# Minibinder variants against a DUF4188 domain-containing protein

The target was a DUF4188 domain-containing protein from the Terrabacteria group.

Target sequence: MSYSIYQVELPENPEAIAFVNGFLARDRAGLIWMWKNLLWIKNTTATADGCVQLKAGICAANEVLMVSYWRSPQSLQAFFKGKFHRQMMQFVAKHPESLCLYNETYQPTASGKYSHEPQGMATIYG

Starting binder sequence: SMSKPQLARALLEAGDYPALFETLGEVMEEKAEAAEAGEDDEVTEDDYIFIDTILKYFAILESQ

A model of the two together, with the target as the first chain:
């Protein structure tokens, strides 16, 4: 028995990168800031030049995780140097006890397989 | 008249979760528009109601 699989082959030296970042609020000030700005952060990131898709998930009332897919590390770096990112970091710098961030970047190592239309990294190569 | 955070609190108390989610989404849309426009983000009473409503809903979910 076979099933439909969408498979996307990676180029030998893929430039695309996945960026995982999370917000963890530790007190009421962090919670207010996070929830008030969540859609602004999501929408601004999702429409940034070089971002091809963003997925956001609510892990808990005080924790949100975002995964965004970028055409290149350079496009992500340009986003980090932009006005929006600087504004966001001002709150974190002033209130490190209220809101914690984590940021990780990942490169693809293998082609993806999907039982549905390709998502994530595959939107660049599929 | 009620603000949207006040309405969300009332909907949570009434157990009308679909309407609650719709109203919370509208608050978040309004906050995103204000943030994009560079408007003042001072904390208001409605911000406390908004966050307290969210926290109470998550507490309900955890109790199930």
């Amino acid at each position: 028995m076979s099933y439909s699989i969408y498979q996307v082959e990676l180029p030998e030296n893929p430039e695309a990168i996945a960026f995982v970042n999370g917000f963890l609020a530790r007190d009421r000030a962090g919670l207010i800031w996070m929830w008030k700005n969540l859609l602004w952060i999501k929408n601004t990131t999702a429409t940034a030049d070089g971002c091809v898709q963003l997925k956001a998930g609510i892990c808990a009332a005080n924790e949100v995780l975002m995964v965004s897919y970028w055409r290149s590390p350079q496009s992500l770096q340009a986003f980090f140097k932009g006005k929006f990112h600087r504004q966001m970091m001002q709150f974190v710098a002033k209130h490190p006890e209220s809101l914690c961030l984590y940021n990780e970047t990942y490169q693809p190592t293998a082609s993806g397989k999907y039982s549905h239309e390709p998502q994530g990294m595959a939107t660049i190569y599929g | 008249s009620m603000s949207k955070p006040q309405l969300a609190r009332a909907l949570l108390e009434a157990g009308d979760y679909p309407a609650l989610f719709e109203t919370l989404g509208e608050v978040m849309e309004e906050k995103a528009e204000a943030a994009e426009a560079g408007e003042d983000d001072e904390v208001t009473e409605d911000d406390y109601i908004f966050i307290d409503t969210i926290l109470k809903y998550f507490a309900i979910l955890e109790s199930q």

All structures and binding effects described here were computed, and none was measured.

## Step 1: A32L

The binder replacement A32L was predicted to bind far worse than the starting design, which remained the template, the best design so far. The original alanine, in helix 2, lay against target L39 and W40. The leucine variant could not be placed reliably on the target, perhaps because that spot had little room beyond a methyl group.

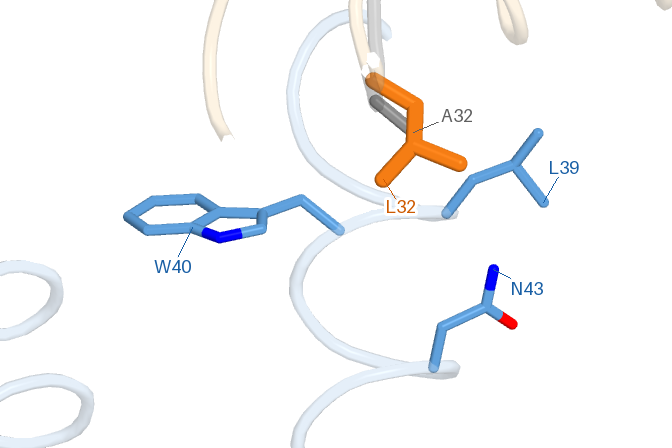
Binder A32L beside target L39, W40 and N43, with the old side chain gray, the new one orange and target residues blue. Only one of the repeated predictions is pictured each time, with dashes for its possible hydrogen bonds; the text follows the consensus of the predictions, so the two can differ.

## Step 2: L55F

With L55F, predicted affinity fell sharply, and the template kept its leucine. Binder L55, in helix 3, had touched target L31, whereas the variant's position on the target was uncertain. Phenylalanine is also hydrophobic, so the size or shape of its rigid ring was a likelier problem than polarity.

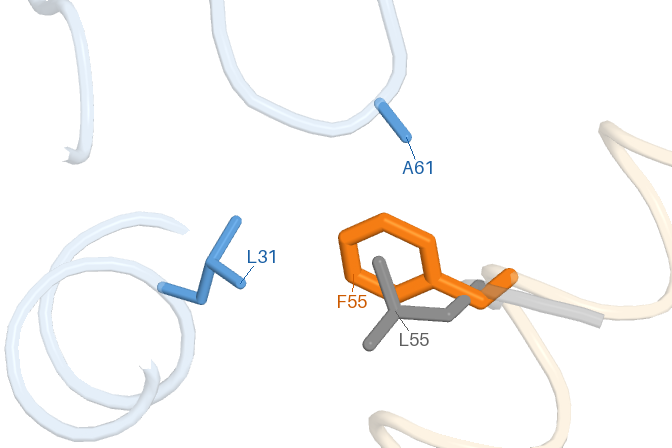
Binder L55F near target L31 and A61.

## Step 3: E36D and L55V

Together, E36D and L55V were predicted to be neutral and were not adopted. In helix 2, binder E36 had only grazed target W40. Aspartate rested against that residue and hydrogen-bonded to it, adding a salt bridge and a backbone hydrogen bond with target K83. Meanwhile, the shorter binder V55 merely brushed target L31 and A61. A gain at one site may have offset a loss at the other.

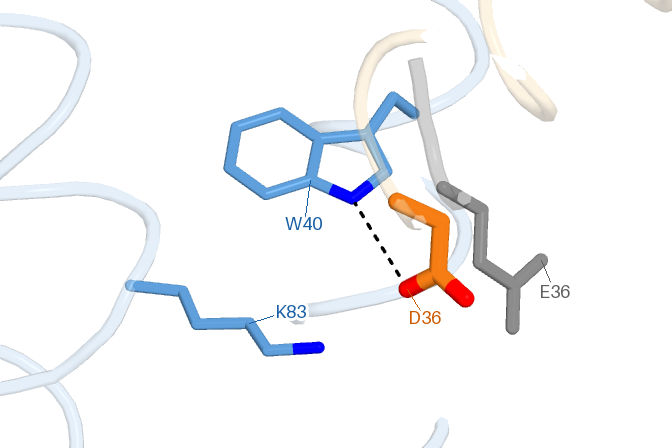
Binder E36D with target W40 and K83.

## Step 4: A32I

A32I scored far below the template and was dropped. No dependable arrangement of the complex emerged to compare with alanine's fit against target L39 and W40. Since leucine and isoleucine branch differently yet fared alike, their shared bulk was the probable obstacle.

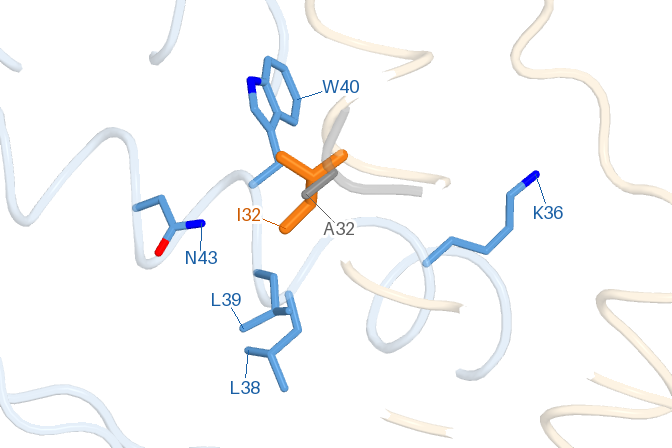
Binder A32I, overlaid on the template's pose, with target K36, L38, L39, W40 and N43.

## Step 5: E36M and F58I

The modelled interaction became much weaker with E36M and F58I, so the template stood. Binder F58, in helix 3, had reached target W35, I58, A60 and A61, while binder E36 made only glancing contact. Losing the broad aromatic ring was a plausible cause, but the variant had no trustworthy placement and the replacements were not tested separately.

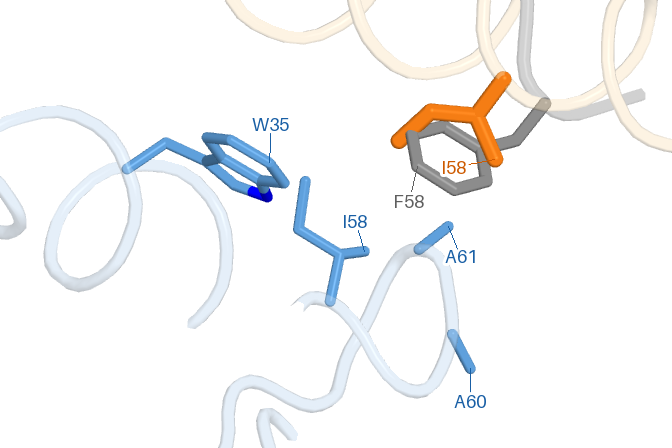
Binder F58I among target W35, I58, A60 and A61.

## Step 6: D47Y

D47Y was predicted to be strongly deleterious and was discarded. Binder D47, in helix 3, had lain against target K36 and formed a salt bridge with it. Tyrosine removed the negative charge and added a large ring. Either change could have mattered, and the variant's binding geometry was too uncertain to distinguish them.

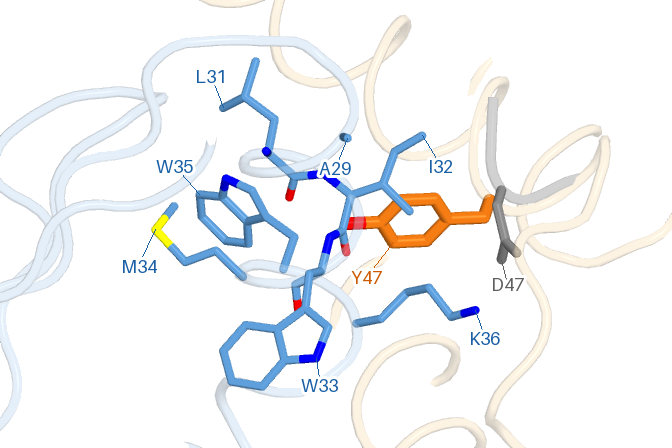
Binder D47Y, superimposed on the template's pose, with nearby target residues including I32, W35 and K36.

## Step 7: D47A and F50Y

Combining D47A with F50Y lowered predicted affinity greatly, and neither was retained. Alanine could not preserve the salt bridge to target K36, and tyrosine added a hydroxyl to the helix 3 ring that had rested on target W35. The complex could not be modelled with confidence. The outcome fitted a need for aspartate at binder position 47, although F50Y may also have contributed.

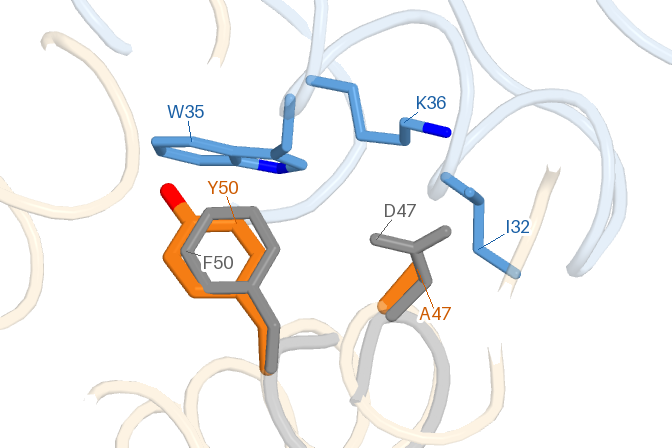
Binder F50Y and D47A, overlaid on the template's pose, with target I32, W35 and K36.

## Step 8: V43A and I51V

The variant carrying V43A and I51V was predicted to bind better and became the template. At binder loop position 43, alanine kept valine's contact with target I32. In helix 3, binder V51 still met target L31 and I32 but no longer reached W35. Smaller side chains may have eased the fit, though the contacts alone did not explain the gain or assign it to either replacement.

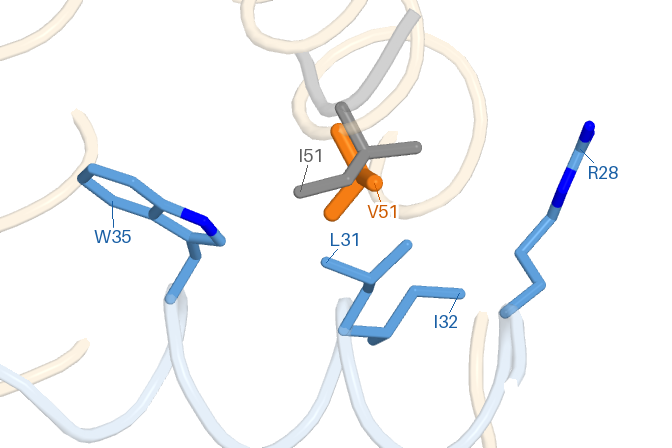
Binder I51V near target R28, L31, I32 and W35.

## Step 9: E29G and F50D

E29G with F50D scored far below the new template and was set aside. Binder E29, in helix 2, had leaned on target L39, and binder F50 on target W35; the variant gave no reliable binding mode. Glycine removes a side chain and tends to destabilize helices, while aspartate is a poor substitute for a ring in a hydrophobic contact. Either could have accounted for the loss.

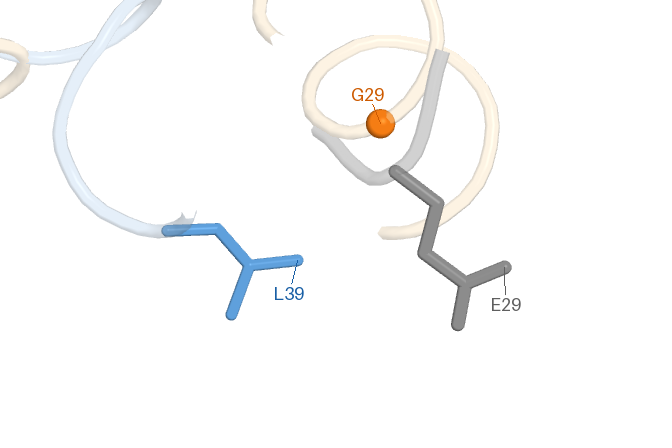
Binder E29G, superimposed on the template's pose, beside target L39.

## Step 10: Y48E

Predicted affinity rose with Y48E, which joined V43A and I51V in the template. The tyrosine, in binder helix 3, had lain against target R28 and I32. Glutamate exchanged those contacts for a salt bridge with R28, an arginine that also paired with binder D52 in the starting design. This single replacement suggested that complementing the arginine's charge was worth more than covering it with a ring.

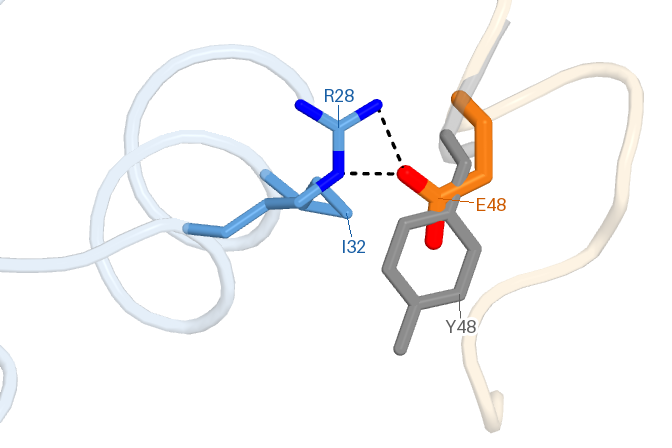
Binder Y48E with target R28 and I32.

## Step 11: D40G

D40G left the modelled interaction essentially unchanged and was not carried forward. Neither aspartate nor glycine at this binder loop position made lasting contact with the target, which probably explained why losing a charge and gaining flexibility mattered so little.

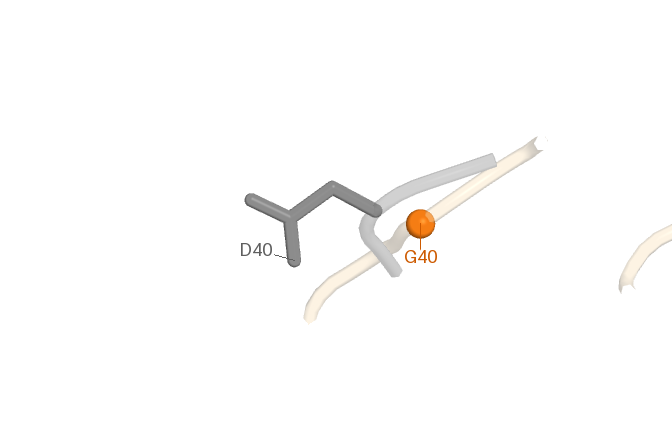
Binder D40G, with no target residue near enough to be drawn.

## Step 12: K31N and A43V

K31N and A43V were jointly predicted to be beneficial, and both entered the template. Binder K31, in helix 2, had held its positive charge close to target K36; asparagine kept the contact without the charge. A43V restored the starting valine, still touching target I32. Relief of repulsion was a reasonable interpretation, but the valine's share could not be separated out.

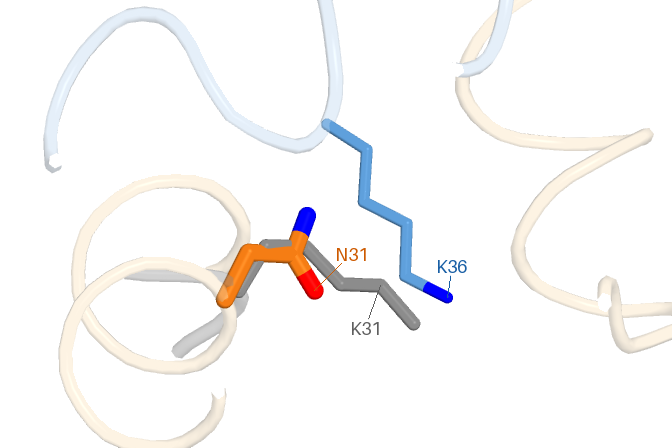
Binder K31N next to target K36.

## Step 13: D41L and I54K

With D41L and I54K, the design was predicted to bind much worse, leaving the template unchanged. Binder loop residue D41 by then only skimmed target K36, whereas leucine reached target W33, W40 and Q87. In helix 3, lysine kept isoleucine's contact with target W35.

Elsewhere, binder V51 and L55 gained contact with target W35 as binder F50 lost it. Binder M28 parted from target L38, and binder E36 lost a hydrogen bond it had acquired to target W40. These shifts suggested an unfavorable reseating, whether caused by the new loop contacts or by a charge beside the hydrophobic patch.

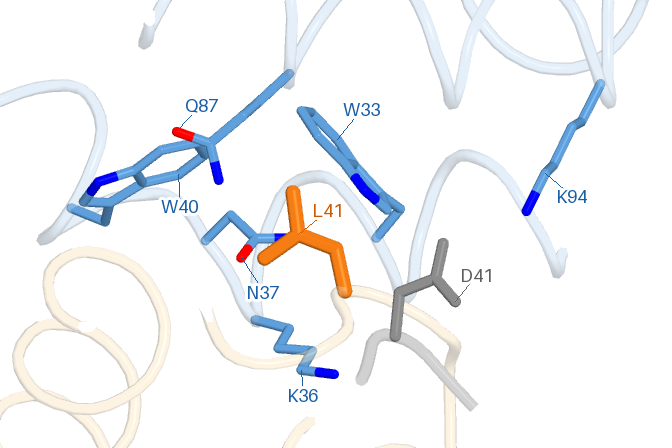
Binder D41L with target W33, K36, N37, W40, Q87 and K94.

## Step 14: E36A

E36A scored about level with the template, which kept its glutamate. In this template, binder E36 hydrogen-bonded to target W40 and made both a salt bridge and a backbone hydrogen bond with target K83. Alanine retained only a faint touch on W40. Those polar bonds apparently added little net benefit, possibly because water could satisfy the same groups nearly as well.

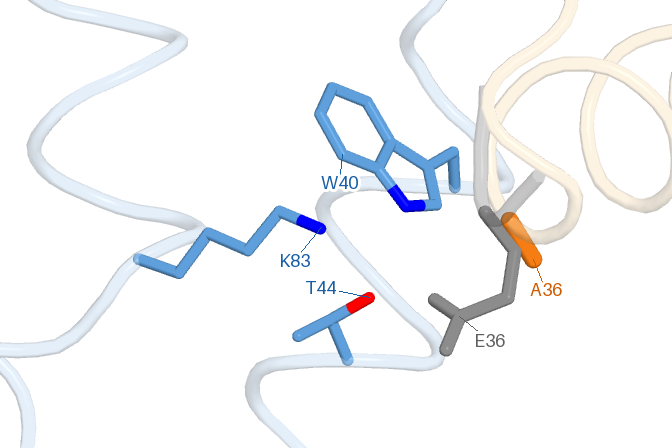
Binder E36A near target W40, T44 and K83.

## Step 15: E29L and E36K

Predicted affinity held roughly steady with E29L and E36K, and the pair was not taken up. Leucine preserved binder position 29's contact with target L39. Lysine at binder position 36 gave up the bonds to target W40 and K83 and scarcely met the tryptophan. Tolerance of a charge reversal supported the view that these bonds were dispensable, although compensation by leucine remained possible.

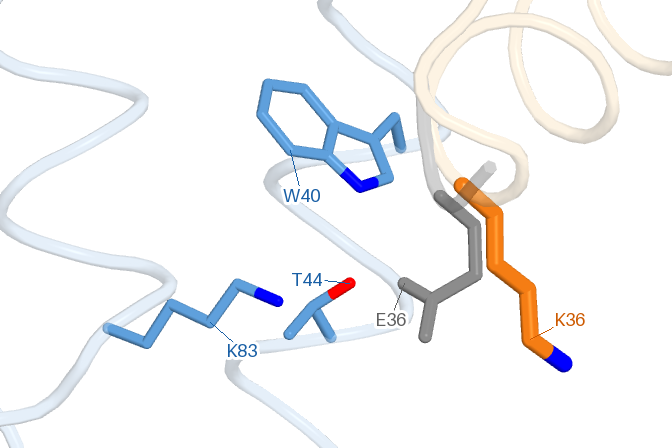
Binder E36K with target W40, T44 and K83.

## Step 16: A35V and I54Y

The modelled interaction got weaker with A35V and I54Y, so both were left out. Binder position 35, in helix 2, still met target W40, and binder position 54 still met target W35, but binder F58 lost its contact with W35. Extra bulk at either site may have shifted the helices enough to disturb that packing.

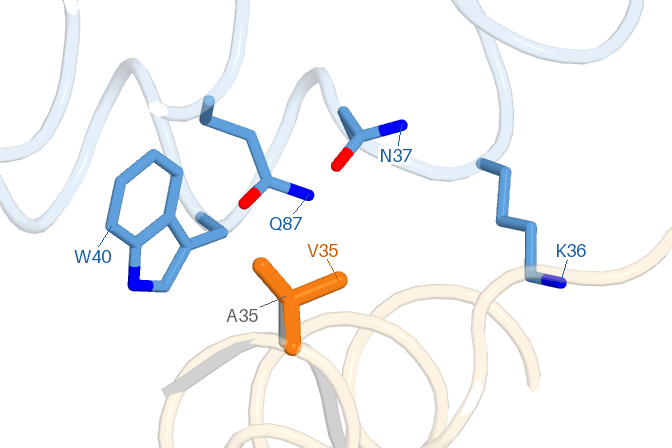
Binder A35V among target K36, N37, W40 and Q87.

## Step 17: E36P and D47K

E36P together with D47K was predicted to be highly deleterious, and the template was retained. Proline touched target W40 and Q87 but lacked glutamate's polar bonds and may have distorted helix 2. Binder K47 contacted target I32 and K36, putting two positive charges together where a salt bridge had been. Repulsion would agree with the earlier losses involving binder D47, though this pair did not isolate it.

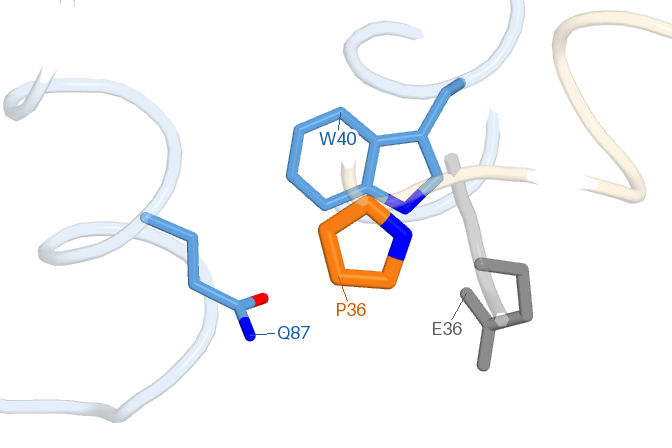
Binder E36P with target W40 and Q87, the old binder overlaid on the new pose.

## The resulting design: K31N, Y48E and I51V

The best design overall was the template from step 12, which was predicted to bind far better than the start and had a confidently modelled interface. It carried K31N, Y48E and I51V, with binder position 43 back at valine.

Final binder sequence: SMSKPQLARALLEAGDYPALFETLGEVMEENAEAAEAGEDDEVTEDDEIFVDTILKYFAILESQ

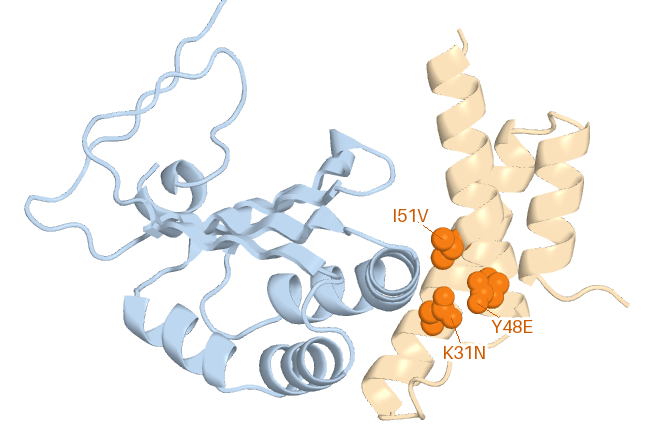
The whole final complex, with the target pale blue, the binder pale orange and side chains that differ from the start as orange spheres.

## What the predictions favored

The predictions favored a binder that complemented the target's positive charges: aspartate at binder position 47 facing target K36, neutral asparagine nearby at position 31, and acidic binder E48 and D52 facing target R28. Every variant lacking D47 scored far below its template.

Hydrophobic contact in the best model came from binder F50, I54 and F58 around target W35, binder V43, V51 and L55 over target L31 and I32, and binder M28 against target L38 and L39. Binder position 32 favored a small alanine beside target L39 and W40. Binder position 40 tolerated glycine, and position 36 tolerated losing its polar bonds.

The clearest things to avoid in the binder were bulk at position 32, phenylalanine at 55 and loss of the acid at 47. Paired replacements also cautioned, less conclusively, against changing F50 or F58, enlarging A35, putting leucine at 41 or lysine or tyrosine at 54, and introducing glycine or proline into helix 2.